Biochemist: We start with a 67-residue minibinder against a nuclear transport factor 2 family protein from Thalassotalea.

Target: MQTILTPNVDDIAIKQRLFSFANYADNREFSLLGEIFSEQVRLDYTSTFGGEVQNLSRQQLIDQWAEFLPGFELTWHHLSKVRVTINEDRASAEADIIASHFLGSHFWQLCGRYHFKLHRNSANPHWQIYELTLHFDSEQGDRQAIIEAHKSGL

Starting design: MLDPDDFLELYRMIERRPKRFDRLLRRFARRGGNEEVIERFREIFEENFKEFYNFAREAEEYYRRRA

A model of the two together, with the target as the first chain:
């Protein structure tokens, strides 16, 4: 009948991965976070942080986040307007992102849009993220929060 | 393939509201943080719960039909 009454199982599974990404990151559940990514991941945060696109192992990706996120007293990733496109064992997803970072009196907030690429196969039937791109839109506060987080989270 | 154990864990994490958020926001204000940021953050935080809760209802309904 209507699409709102008969949600696709793969659509639900992929949305669950996206919400898990945000929540596991904010709760510092790095082991669980690693399970939602493939063994090799293309990470493109260049629009926000500059540098180069990275091709990382799962462990390298998790290590980077584990060195970054805990330096903040509070982080919160809000995902909205999630859209999913599925073609057999590959999928893409997009979501608006508001990521808020607090440390002491410092605040930094990023607004943008995430683009995810996901895959599965017969050997691994769970959807896993193999590509993550952040498209920067705007920010509030100041990036001094990042500098301070590096000092405290070491 | 959808994993109900992962969904249950996520659901429990969302249903917990750590008192830590309120304590950390009060600390931020006490240290000279901009209080308008706190007000805006609380609005975004409430919107996030609404959007996730709507997804969670959809997922729970799917799991119920398959269980």
């Amino acid at each position: 009948m209507q699409t709102i009454l008969t949600p696709n199982v793969d659509d639900i599974a992929i949305k669950q991965r996206l919400f898990s990404f945000a929540n596991y990151a904010d709760n510092r559940e790095f082991s669980l976070l690693g399970e939602i990514f493939s063994e090799q991941v293309r990470l493109d945060y260049t629009s926000t942080f500059g540098g180069e696109v990275q091709n990382l192992s799962r462990q390298q990706l998790i290590d980077q986040w584990a060195e970054f996120l805990p330096g903040f007293e509070l982080t919160w990733h809000h995902l909205s307007k999630v859209r999913v496109t599925i073609n057999e064992d590959r999928a893409s997803a997009e979501a608006d992102i508001i990521a808020s970072h607090f440390l002491g009196s410092h605040f930094w907030q990023l607004c943008g849009r995430y683009h995810f690429k996901l895959h599965r196969n017969s050997a691994n039937p769970h959807w896993q993220i193999y590509e993550l791109t952040l498209h920067f839109d705007s920010e509030q506060g100041d990036r001094q929060a990042i500098i301070e987080a590096h000092k405290s989270g070491l | 393939m959808l994993d109900p154990d992962d969904f249950l864990e996520l659901y429990r994490m969302i249903e917990r509201r750590p008192k830590r958020f309120d304590r950390l926001l009060r600390r931020f204000a006490r240290r000279g943080g901009n209080e308008e940021v706190i007000e805006r953050f609380r609005e975004i935080f409430e919107e996030n719960f609404k959007e996730f809760y709507n997804f969670a209802r959809e997922a729970e309904e799917y799991y119920r039909r398959r269980a």

How does the binder sit?

Structural biologist: It lays two helices across the target. The first runs from the target's helical F19 and N23 toward its strand residues L74 and F102. The second returns over the target's W76 and H78 toward I12. Every structure and outcome here reflects a computed view of the interface, not a laboratory measurement. Each design is compared with the best so far, which we call the reference.

Biochemist: The binder's V37 rests against the target's F102 and F107. Should V37T go into affinity maturation?

Structural biologist: It's optional; predicted binding seems unaffected. Threonine keeps only the F107 contact, but its similar branched shape probably serves well enough. The reference retains valine.

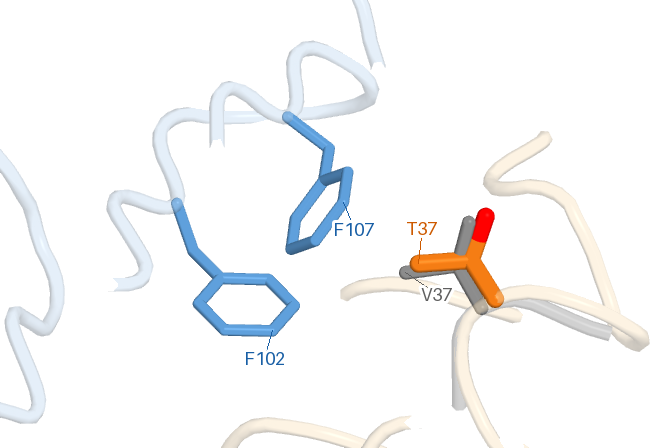
V37T beside the target's F102 and F107, with the old side chain gray, the new one orange and target residues blue. The close-ups each come from a single predicted structure, whose polar contacts are dashed; a bond that most other predictions lack is treated as absent in the text.

Biochemist: R31, in the binder's first helix, touches G104 in a target loop. Does R31I reduce predicted affinity?

Structural biologist: Yes, sharply, so arginine stays. The binder no longer has a reliable placement. A short, branched hydrocarbon may be a poor substitute for a flexible, charged side chain beside this loop.

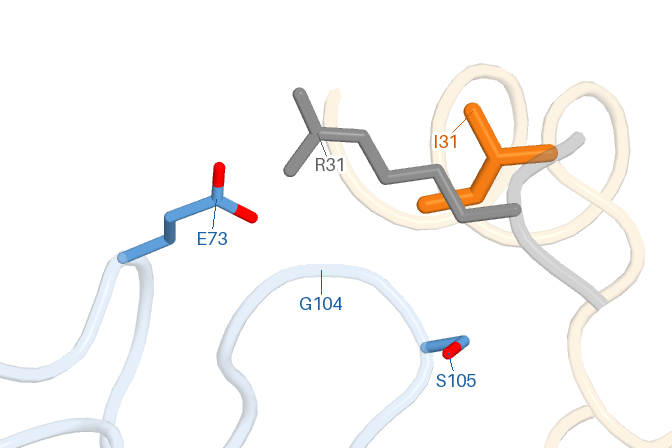
R31I with the target's E73, G104 and S105.

Biochemist: E58, in the second helix, touches the target's P7 and sits near its similarly charged D11. Does E58D improve or worsen modelled binding?

Structural biologist: Neither; it looks neutral, and the reference stands. Aspartate still meets P7 and is no longer close to D11, which suggests that the repulsion costs little.

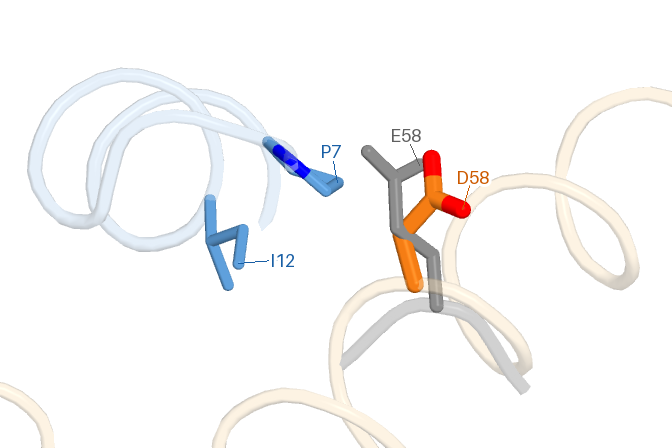
E58D with the target's P7 and I12.

Biochemist: The binder's L10 contacts the target's F19, S20 and N23, its R31 meets G104, and its F55 lies against I12, K15, Q16 and F19. With L10R, R31H and F55W together, which way does predicted binding move?

Structural biologist: Steeply downward, and none is kept. No dependable arrangement emerges. A charge beside the target's F19 or an oversized ring at binder position 55 could be responsible, but the three effects can't be separated.

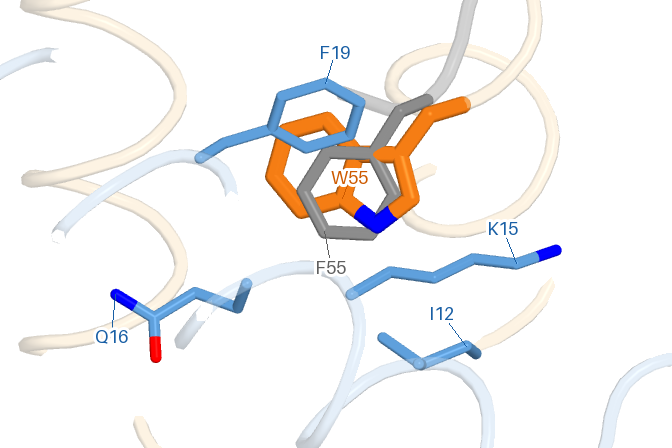
F55W with the target's I12, K15, Q16 and F19.

Biochemist: F28, in the first helix, nestles against the target's F102, S105 and F107. Should F28Q go forward?

Structural biologist: No; it is predicted to undermine binding severely. The binder's position becomes uncertain, plausibly because a polar amide cannot replace a ring lying among aromatic neighbours.

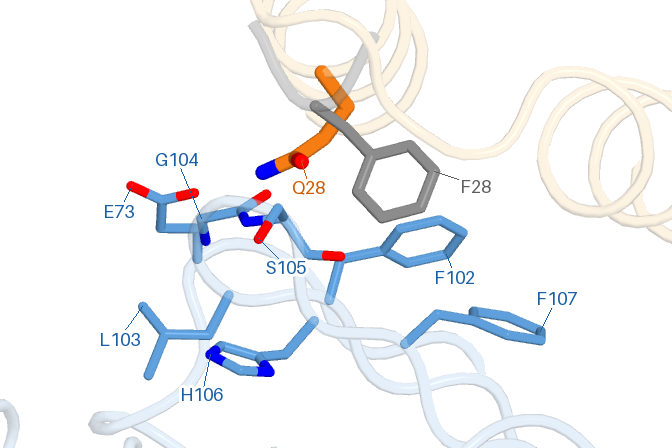
F28Q, overlaid on the reference pose, with the target's E73 and F102 through F107.

Biochemist: The binder's loop residue G33 grazes the target's S105, its F45 leans on W76, and its F55 covers the patch around I12 and F19. Do G33A, F45K and F55L together reduce expected affinity?

Structural biologist: Yes, greatly, and all are dropped. The complex is too uncertain for reading contacts. Removing two interface rings is a likely cause, though losing glycine might also strain the loop.

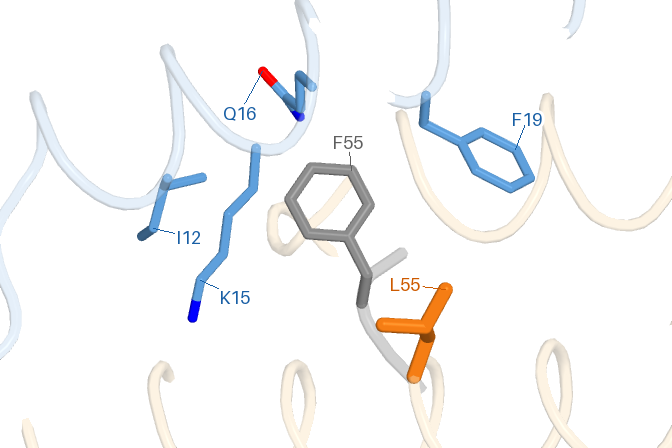
F55L with the target's I12, K15, Q16 and F19.

Biochemist: E51, in the second helix, touches the target's S80. Can you tell me whether E51F improves or worsens predicted binding?

Structural biologist: It worsens it, so glutamate stays. The ring contacts the target's F19 instead of S80, and the binder's E58 is no longer near the target's D11. A polar side chain may suit the strand around S80 better, even when a ring can find a hydrophobic partner nearby.

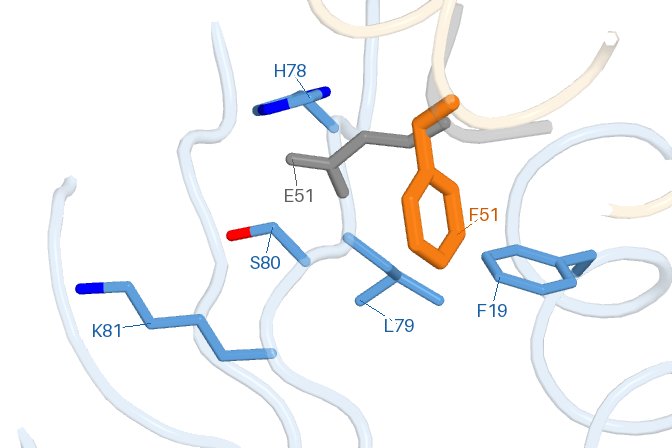
E51F with the target's F19 and H78 through K81.

Biochemist: Back to the binder's F28, against the target's F102, S105 and F107. For F28L, what is the direction of any computed change in binding?

Structural biologist: Far downward, and phenylalanine remains. The binder finds no convincing seat. Since leucine and glutamine both fare badly, the site seems to need the ring's size and flatness, beyond simple hydrophobicity.

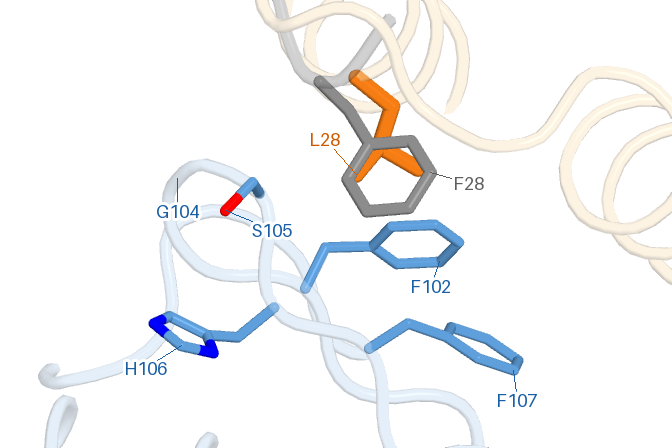
F28L, overlaid on the reference pose, with the target's F102, S105 and F107.

Biochemist: Y62, late in the second helix, lies on the target's V9 and I12. Should Y62E go into affinity maturation?

Structural biologist: Yes; it seems to boost predicted binding, and this design becomes the reference. Glutamate touches the same residues, so the contacts don't explain the gain. They do suggest that a ring is unnecessary here.

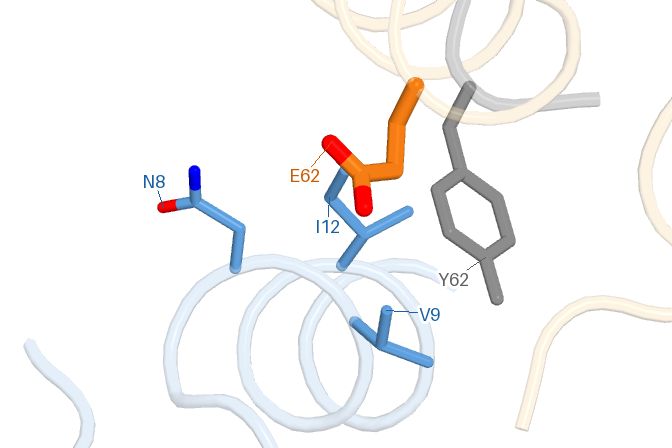
Y62E with the target's N8, V9 and I12.

Biochemist: In this reference, the second helix's I44 touches the target's H78. Does I44L reduce modelled affinity?

Structural biologist: No, it leaves it about as it is, and isoleucine stays. Leucine reaches the target's I98 as well as H78. Either hydrophobic shape apparently fits against these strands.

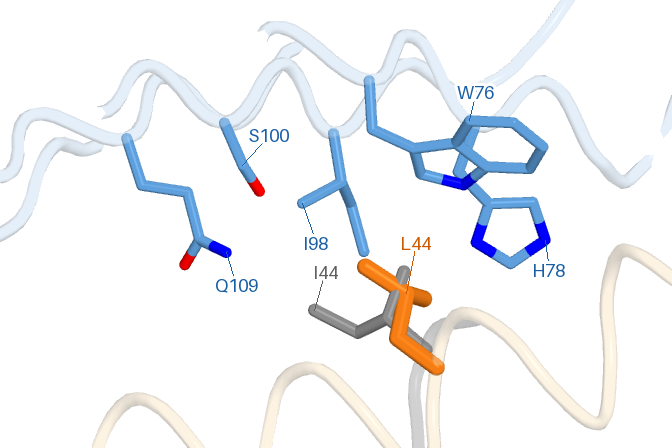
I44L with the target's W76, H78, I98, S100 and Q109.

Biochemist: R20, in the first helix, hydrogen-bonds to the target's N27. Does R20Q help or hurt predicted binding?

Structural biologist: It helps, and joins Y62E in the reference. Glutamine keeps that bond and also lies against the target's W76. Elsewhere, the binder's R17 gains a hydrogen bond to N23 and its E9 meets Y24, while its F21 leaves L74 and its L25 and V37 leave F102. The shorter, neutral side chain may let the helix settle differently against the target.

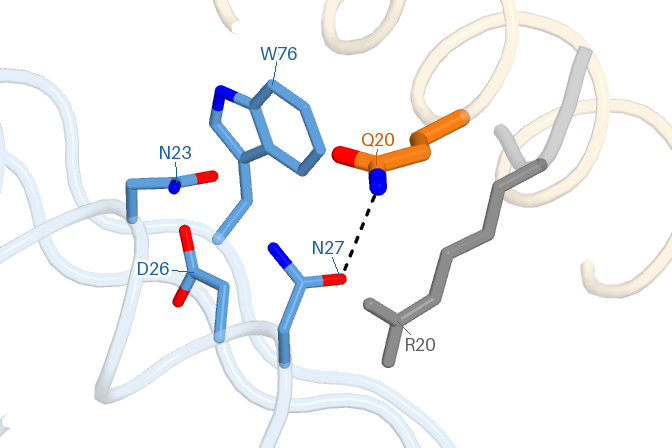
R20Q with the target's N23, D26, N27 and W76.

Biochemist: The binder's F28 still contacts the target's F102, S105 and F107. On this background, which way does F28L send expected binding?

Structural biologist: Strongly downward again, so it is discarded. This time the contacts are readable, and leucine holds only F102. The binder's R31 and N48 gain hydrogen bonds to the target's G104 backbone and H78, respectively, but its R17 loses the bond to N23, its L10 leaves Q16 and its F41 leaves W76. The ring probably helps position the whole binder.

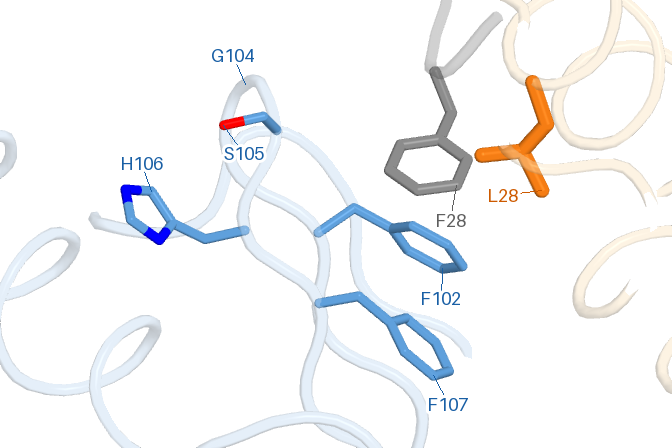
F28L with the target's F102 and G104 through F107.

Biochemist: The binder's R27 touches the target's L74, its F41 contacts W76, H78, S100 and F102, and its E61 has no consistent partner. Should R27F, F41H and E61R go forward together?

Structural biologist: Yes; binding is predicted to improve, and all three enter the reference. F27 lies on the target's E73 and L74. H41 hydrogen-bonds to the target's S100 and Q109 while touching F102 and F107. R61 finds no lasting contact, and the binder's D3 leaves the target's H126. Histidine may suit this partly polar patch by combining a flat ring with hydrogen bonding, but no single mutation can take the credit.

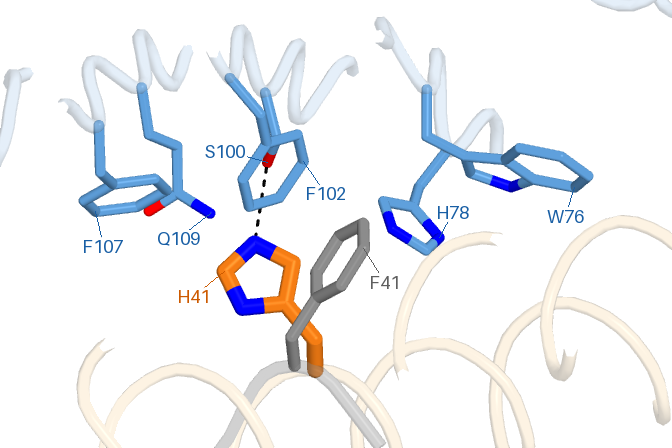
F41H with the target's W76, H78, S100, F102, F107 and Q109.

Biochemist: The second helix's F55 sits on the target's I12, K15, Q16 and F19. Does F55L alone reduce predicted affinity?

Structural biologist: Yes, by a lot, so F55 stays. Leucine misses Q16, and the binder's H41, E62 and R66 lose contact with the target's F102, I12 and V9, respectively. The ring seems to brace this helix. That could partly explain the earlier combination containing F55L, while the tryptophan design gives no sign that bigger is better.

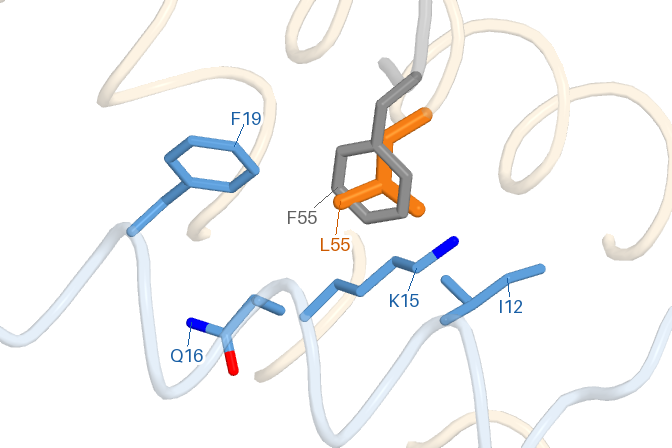
F55L beside the target's I12, K15, Q16 and F19.

Biochemist: The binder's F45 now rests on the target's W76 and H78. Does F45R improve or worsen computed binding?

Structural biologist: It worsens it drastically, and the reference holds. No trustworthy bound arrangement appears. Burying a charge against those rings is probably costly, which would also fit the design containing F45K.

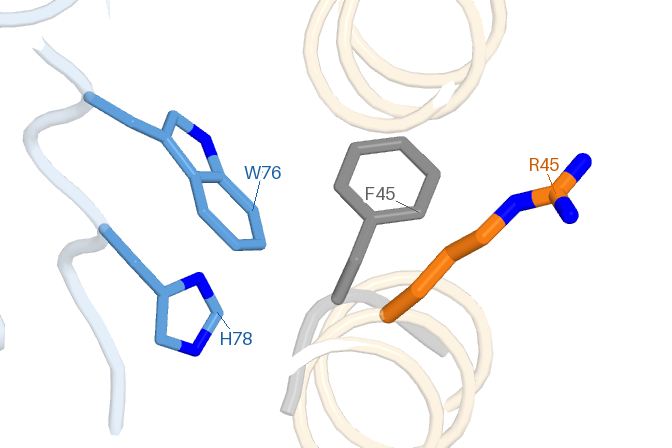
F45R with the target's W76 and H78.

Biochemist: The binder's M13 touches the target's F19, S20 and N23, its F21 meets W76 and H78, and its I44 meets H78 and I98. For M13Q, F21G and I44L together, where does predicted binding go?

Structural biologist: A long way down, so none is adopted. The binder can't be placed with any certainty. I44L looks neutral alone on an earlier reference, so suspicion falls on the others. Glycine removes a ring and may loosen the first helix, while glutamine makes a hydrophobic contact polar.

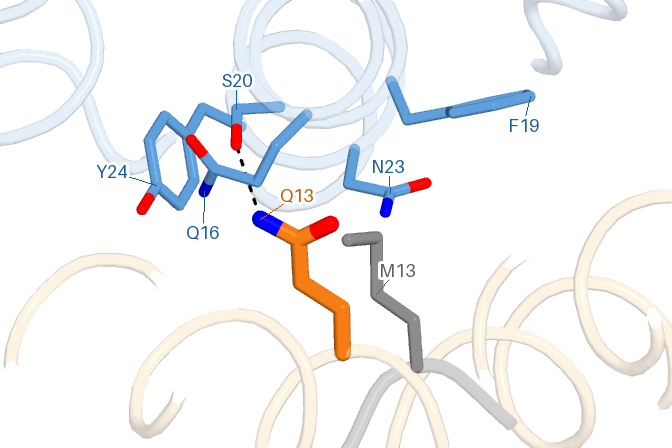
M13Q with the target's Q16, F19, S20, N23 and Y24.

Biochemist: The binder's M13 has those same partners, its F52 touches the target's F19, and its E58 now lacks a steady contact. Should M13Q, F52L and E58Q go into affinity maturation?

Structural biologist: No; together they are expected to weaken binding greatly. Q13 hydrogen-bonds to the target's S20 and touches N23 but gives up F19. L52 keeps F19, and Q58 only brushes I12. The binder's R23, F27 and H41 gain contacts with the target's L74, F102 and W76, respectively, but its R17 loses the salt bridge to D26 and its packing against N23 and W76. Those losses and thinner coverage of F19 may explain the drop. Both designs with M13Q fare poorly, though neither isolates it.

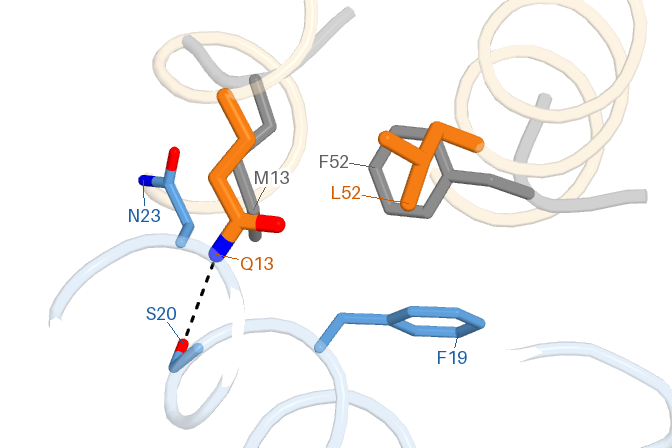
M13Q and F52L with the target's F19, S20 and N23.

Biochemist: Which design comes out best overall?

Structural biologist: The one carrying R20Q, R27F, F41H, E61R and Y62E. It is predicted to bind far better than the start, with a confidently modelled interface.

Final design: MLDPDDFLELYRMIERRPKQFDRLLRFFARRGGNEEVIERHREIFEENFKEFYNFAREAEREYRRRA

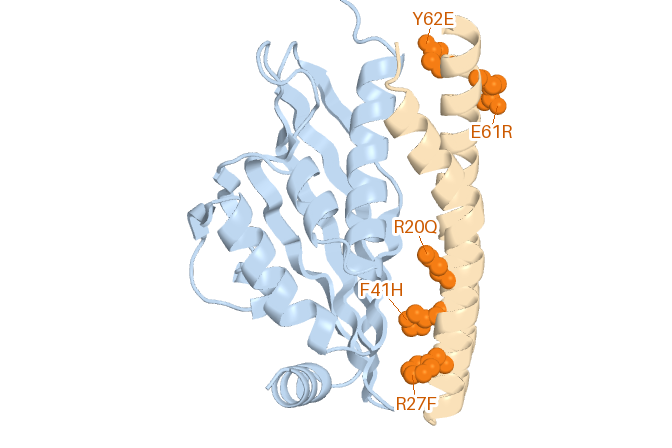
The final complex, with the target pale blue, the binder pale orange and side chains that differ from the start as orange spheres.

Biochemist: So what does this target want from a binder?

Structural biologist: The predictions favor aromatic anchors spread along the interface: the binder's F28 against the target's F102 and F107, its F45 against W76 and H78, and its F55 against the helix bearing I12 and F19. They also favor keeping the binder's R31, which ends up salt-bridged to the target's E73, and its E51 beside the target's S80.

Around those anchors, they favor glutamine at binder position 20, bonding to the target's N27, and glutamate at 62. Histidine at 41, bonding to the target's S100 and Q109, is supported only together with the binder's F27 and R61. Binder positions 37, 44 and 58 tolerate conservative swaps.

They argue against shrinking the binder's F28 or F55, even to leucine, and against putting a positive charge at 45, isoleucine at 31 or phenylalanine at 51. Keeping its M13, F21 and F52 also looks prudent, although that evidence comes only from combined mutations.